The target is a DUF192 domain-containing protein from Ralstonia: MPLRFTHRLHVAGADMDCRVALAQSFLQRLRGLLGHPPLRAGQALWLARCSSIHTLGMRYPIDVVFLNRAGQVTKVCEAVPPLAARGSFGAASALEFRAGEAARLGIQPGMHVAWTN

The starting design is a 65-residue minibinder: DEELEKLLAQYRMLVKLYRMAEDYLARQLANGADPDEIREAREMLRVIEVEMAKVGRRIYRELNQ

This is the structural model for those sequences.
Amino acid sequence: MPLRFTHRLHVAGADMDCRVALAQSFLQRLRGLLGHPPLRAGQALWLARCSSIHTLGMRYPIDVVFLNRAGQVTKVCEAVPPLAARGSFGAASALEFRAGEAARLGIQPGMHVAWTN
Amino acid sequence: DEELEKLLAQYRMLVKLYRMAEDYLARQLANGADPDEIREAREMLRVIEVEMAKVGRRIYRELNQ
């Protein structure tokens, strides 16, 4: 089933011209980006109820942004290589971007992240 | 060989994902789960199988150079 990038990302209250696909079910979260086309600029995958991520089946690096329950950034992992796992203490969810996108969007720890339909 | 080791690690992780998805499917079938959830689980198994085949072919080529 293809990812649907329908939600609009907001960082510190600003619309970032970035679309978010939601991975909410157990299988969607376990799969992540496996077998999907590479993320493009202006695309993100959100993993609900997620304190760690994997890059299995990836052939390219990604940026990972961890969020707490309040939607605040707890950690930014830039250019996470294939065949890796990353986690953040206290994280409740994660956003995945193509490598370089977190910096392009100016995402830093402590910022509030949300999305609208 | 560094490339071979990366491929083997990737293959092992794909096997772990396959077992987790397979376990999930078995539990859903035993519990009479929603057909949509069963269909989704079967699709994920197929996706992992395809990825394992790709990595397996690369491993085979590395071993037979």

The site is largely hydrophobic. Target F26, L27, L30 and R31 are helical, H54 lies on a strand, and loops supply M1, L34, L56, G57, R59 and L83. The binder faces them with two helices. All structures and binding effects here are model predictions, not experimental findings. Each trial modifies the best design so far, called the reference, and every substitution is in the binder.

## Trial 1

On helix 1, M20 rests against target L30, and Y24 against F26 and L27. How does M20Q+Y24F affect the bound state?

Prediction: It is essentially unaltered, and the reference stays. The variant cannot be placed reliably, so its contacts offer no explanation.

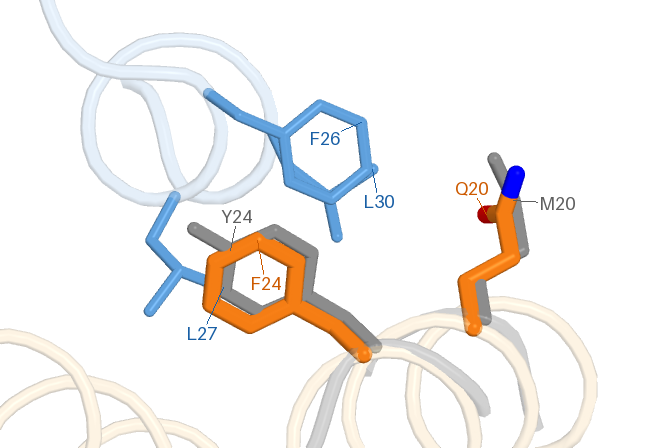
M20Q+Y24F near target F26, L27 and L30, with old side chains gray, new ones orange and target residues blue. Dashes in these pictures mark polar contacts in a single prediction; the text follows the consensus of the predictions, so the two can differ.

## Trial 2

On helix 2, E37 grazes target L27 and E40 leans on it. Is E37W+E40I an improvement or a regression?

Prediction: A regression. The pose is uncertain, but adding hydrophobic bulk near L27 seems insufficient.

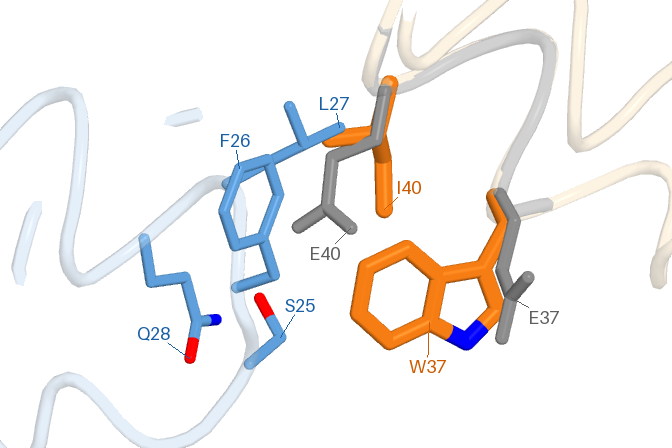
E37W+E40I, overlaid on the earlier pose, near target F26, L27 and Q28.

## Trial 3

K6, early in helix 1, brushes target L83, while M20 meets target L30. Verdict on K6R+M20F?

Prediction: Detrimental. With no dependable pose, neither the altered cation nor the rigid ring can be singled out.

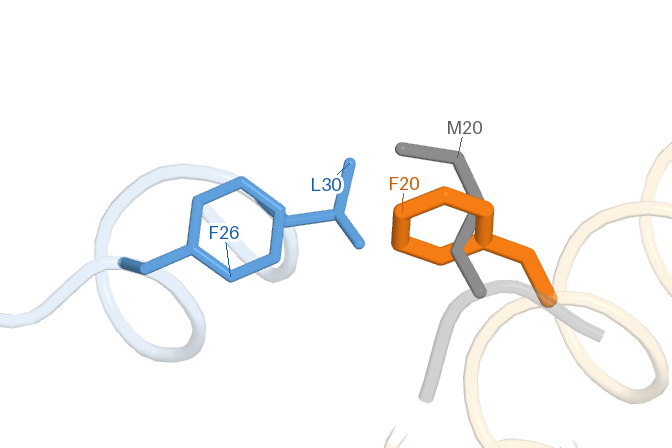
M20F beside target F26 and L30.

## Trial 4

M13 on helix 1 contacts target L56, and E40 contacts target L27. Should we expect M13L+E40K to leave binding intact, or change it?

Prediction: Change it, for the worse. The pose is unresolved; either leucine's branching or the charge reversal could be responsible.

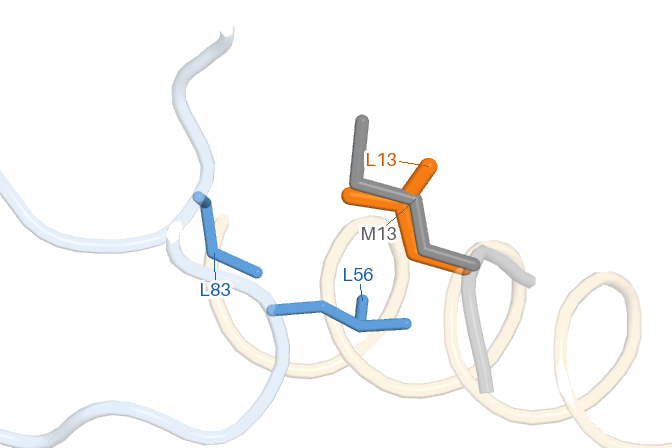
M13L beside target L56 and L83.

## Trial 5

Y24 covers target F26 and L27, while M44 on helix 2 lies against target L30 and R31. What does Y24F+M44L do to the bound state?

Prediction: It is greatly stabilised, and this variant becomes the reference. Both positions keep their partners, and binder A41 gains contact with target L27. Leucine, less flexible than methionine, may seat the helix more snugly. Y24F brings no gain alongside M20Q, which hints at L44, but neither substitution is tested alone.

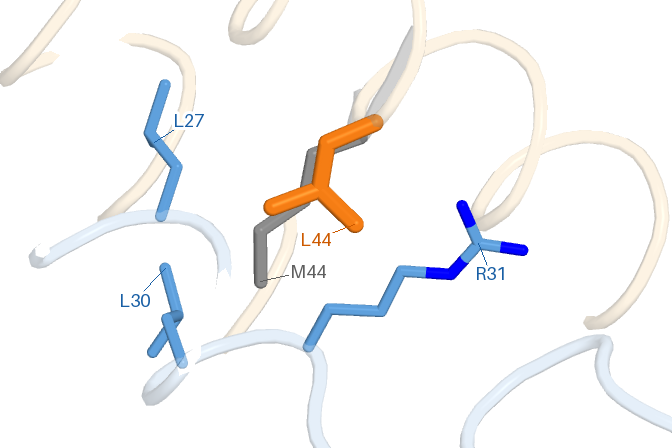
M44L among target L27, L30 and R31.

## Trial 6

On helix 2, E43 skims target M1 and R31, and L44 sits against L30 and R31. Does E43D+L44M improve on the reference or regress?

Prediction: A large regression, with no reliable pose. F24 is still present, so it apparently cannot secure the interface by itself, again suggesting that L44 matters.

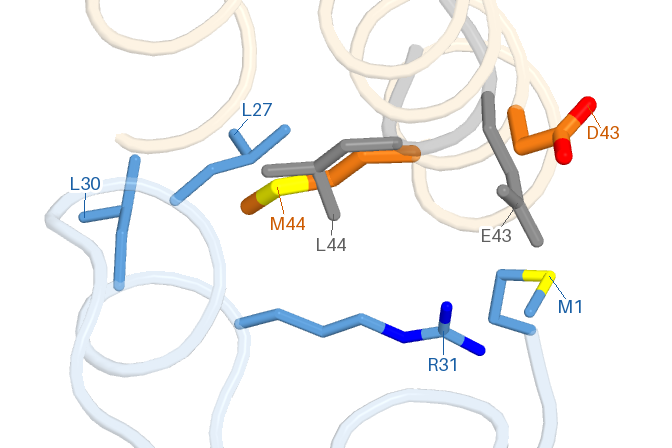
E43D+L44M near target M1, L30 and R31.

## Trial 7

In this reference, K6 rests on target L83 and M20 on target L30. Your verdict on K6F+M20F?

Prediction: Detrimental. F6 adds target P82 to its contacts and F20 adds target F26, but binder A41 loses L27. The rings may gain new neighbours at the expense of a close fit elsewhere.

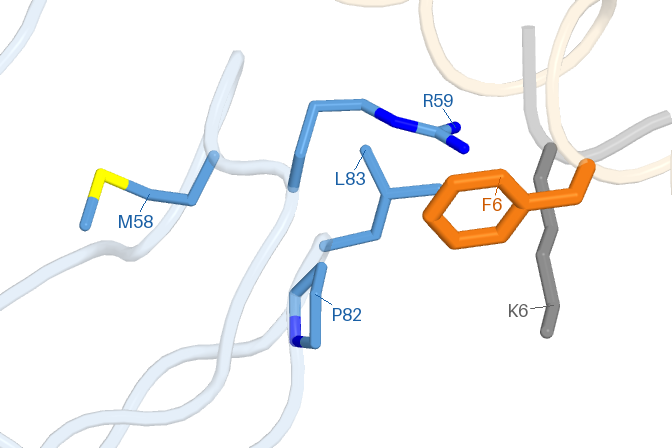
K6F near target R59, P82 and L83.

## Trial 8

A21 on helix 1 just reaches target L30, and E40 lies against target L27. Will A21L+E40A preserve binding or change it?

Prediction: Change it, much for the worse. No trustworthy pose emerges. Leucine may crowd a space suited to alanine, while shortening E40 may remove useful packing.

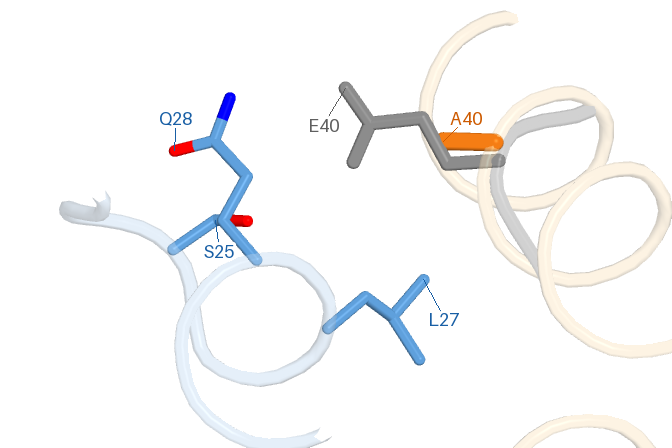
E40A, overlaid on the earlier pose, near target S25, L27 and Q28.

## Trial 9

K6 contacts target L83, and I48 on helix 2 grazes target L34. How would you characterise the bound state after K6I+I48M?

Prediction: It is destabilised. I6 retains L83, and M48 nestles against target L30 and L34, so the contacts do not explain the loss.

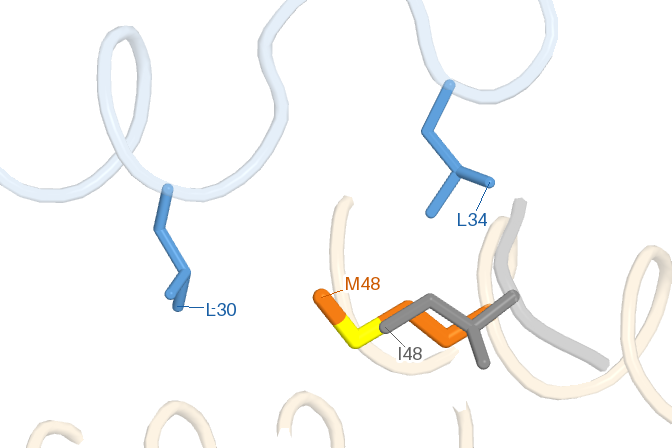
I48M beside target L30 and L34.

## Trial 10

A9 on helix 1 meets target L83, and E51 on helix 2 lies along target L34. Is A9F+E51S a step forward or back for binding?

Prediction: A step back. F9 keeps L83, and binder E43 gains a salt bridge to target R31, but S51 scarcely reaches L34. Losing the packing of glutamate's longer side chain may contribute.

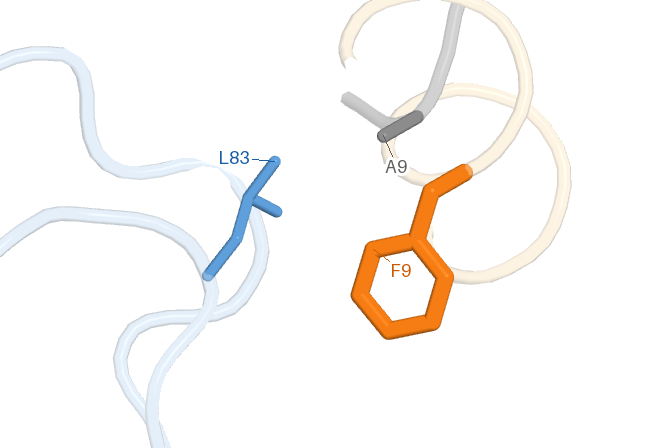
A9F beside target L83.

## Trial 11

On helix 1, Q10 hydrogen-bonds to the backbone of target M58, and L17 presses against target L30. What is the verdict on Q10E+L17K?

Prediction: Beneficial, and this becomes the reference. E10 contacts target G57 and forms a salt bridge with R59. K17 keeps its packing against L30 and hydrogen-bonds to that residue's backbone, as a long carbon chain ending in an amine can. Binder M20 also gains target F26, and E43 pairs with target R31. The new polar contacts probably help, though the credit cannot be divided between the substitutions.

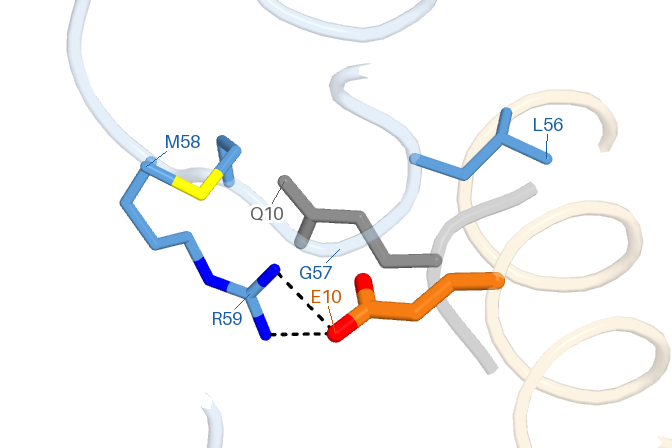
Q10E beside target G57, M58 and R59.

## Trial 12

K17 packs against target L30 and bonds to its backbone. E43 does likewise with target M1 and bridges to R31. Does K17M+E43D leave binding intact?

Prediction: It changes it for the worse. M17 contacts target L30 and L34 but lacks the hydrogen bond, and D43 only brushes M1. Binder K6 loses its packing with L83, and E10 with G57, although E51 gains a salt bridge to target R59. Hydrophobic contact may be a poor replacement for lysine's backbone anchor.

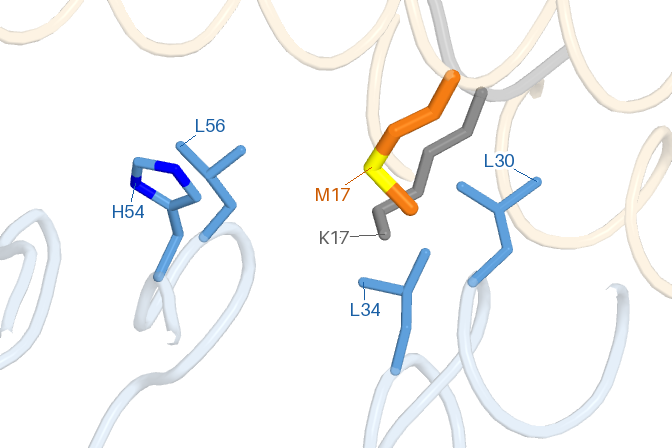
K17M among target L30, L34, H54 and L56.

## Trial 13

M20 touches target F26 and L30, while P35 on helix 2 has no steady target partner. How does the bound state respond to M20Q+P35Q?

Prediction: It is about the same, so the reference stays. Q20 keeps only L30, and Q35 finds no lasting contact. The contact between position 20 and F26 appears dispensable.

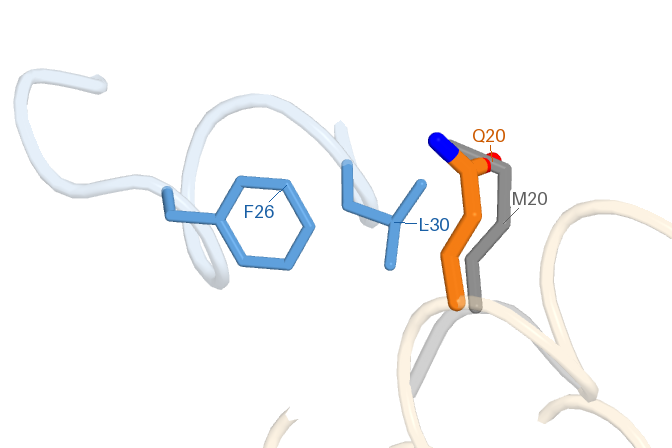
M20Q beside target F26 and L30.

## Trial 14

K6 leans on target L83, and P35 lies outside the interface. Is K6M+P35Q an improvement or a regression?

Prediction: Neither; it performs on par and is not carried forward. M6 keeps L83, suggesting that a flexible chain serves without the charge, and Q35 remains unengaged. Binder E43 loses its hydrogen bond to target M1 and its salt bridge to R31 at no evident cost.

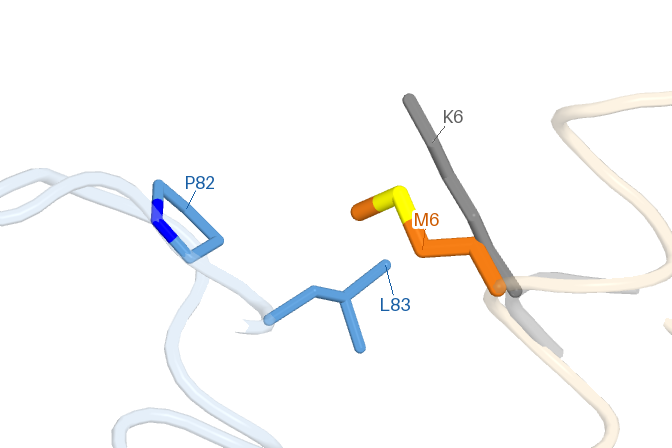
K6M beside target P82 and L83.

## Trial 15

E10 contacts target G57 and pairs with R59, while A21 skims target L30. Verdict on E10S+A21F?

Prediction: Strongly detrimental, and the pose becomes uncertain. Serine cannot supply the salt bridge, and phenylalanine may be too large for position 21; either could account for the loss.

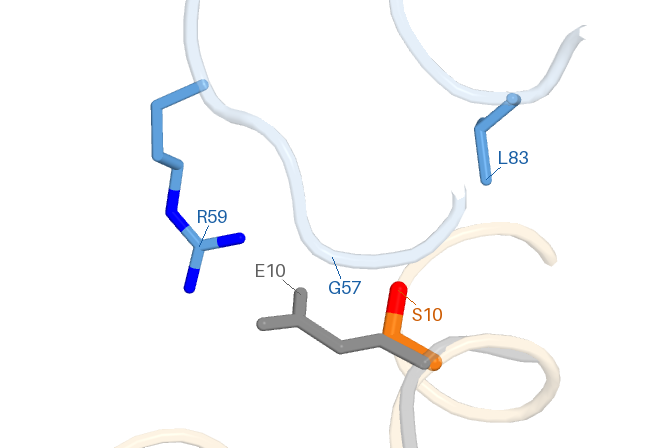
E10S, overlaid on the earlier pose, near target G57, R59 and L83.

## Trial 16

E43 engages target M1 and R31, and L44 fits against target L30 and R31. Should E43D+L44F leave binding as it is, or change it?

Prediction: Change it, for the worse. D43 has no steady contact. F44 keeps both partners and reaches target L34, which binder V47 loses. The ring may disturb its neighbour's packing.

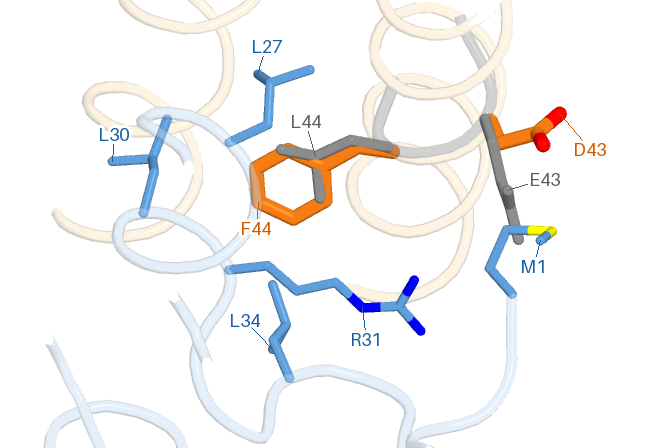
E43D+L44F near target M1, L30, R31 and L34.

## Trial 17

M20 rests against target F26 and L30, and E43 bonds with target M1 and R31. What is the impact of M20Q+E43D on the bound state?

Prediction: It is essentially unaltered, and the reference stands. Q20 retains L30, while D43 merely grazes M1. E43's bonds again look optional, which points toward the substitutions at 17 and 44 in the earlier losses involving E43D.

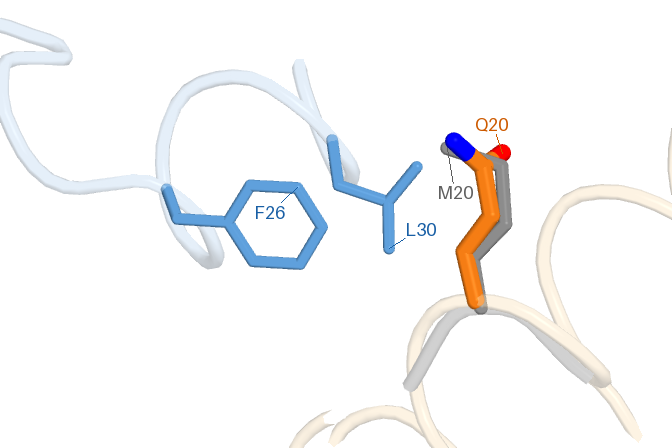
M20Q near target F26 and L30.

## Trial 18

A21 lightly touches target L30, and A41 on helix 2 sits against target L27. Does A21Q+A41L improve binding or set it back?

Prediction: A large setback, leaving no dependable pose. These alanines probably permit a close approach that longer side chains obstruct.

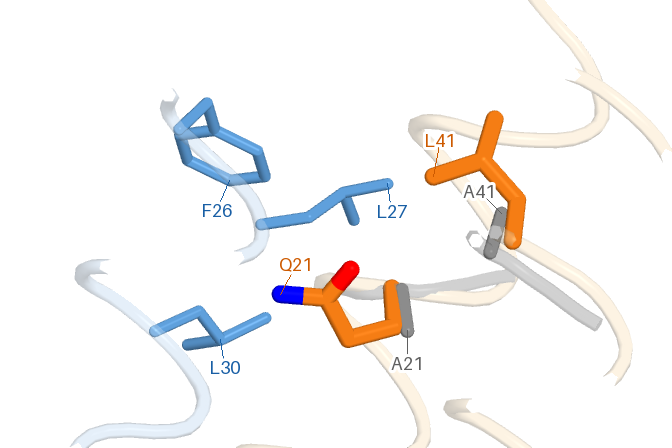
A21Q+A41L, overlaid on the earlier pose, near target F26, L27 and L30.

## What the target wants

The best design carries Q10E+L17K+Y24F+M44L and is predicted to bind far better than the start, with a confidently modelled interface: DEELEKLLAEYRMLVKKYRMAEDFLARQLANGADPDEIREARELLRVIEVEMAKVGRRIYRELNQ

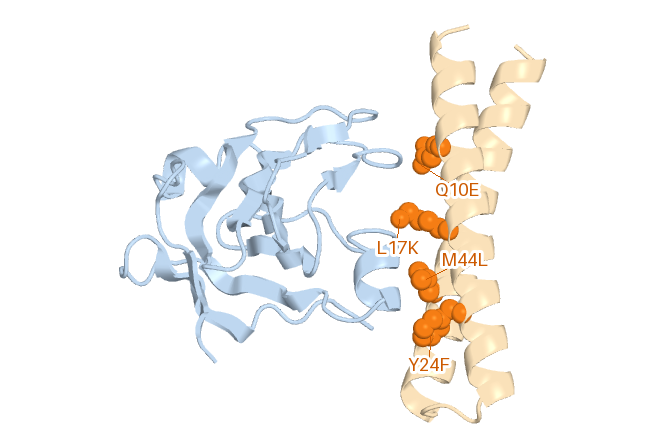
The final complex, with the target pale blue, the binder pale orange and side chains that differ from the start as orange spheres.

The predictions favor a closely fitted hydrophobic centre: binder F24 against target F26 and L27, and leucine at 44, rather than methionine or phenylalanine, against L30 and R31. Binder M13 covers target H54 and L56, while binder L14, V47 and E51 surround target L34. Alongside this packing, they favor an acid at 10 facing target R59 and a lysine at 17 reaching the L30 backbone.

Methionine at 6, glutamine at 20 or 35, and aspartate at 43 appear tolerated. Because substitutions come in pairs, individual preferences remain inferences, but the predictions favor keeping alanine at 21 and 41 and avoiding a ring at 20 or extra hydrophobic bulk around the rim. On this target, a larger side chain can touch more residues and still be predicted to bind less well.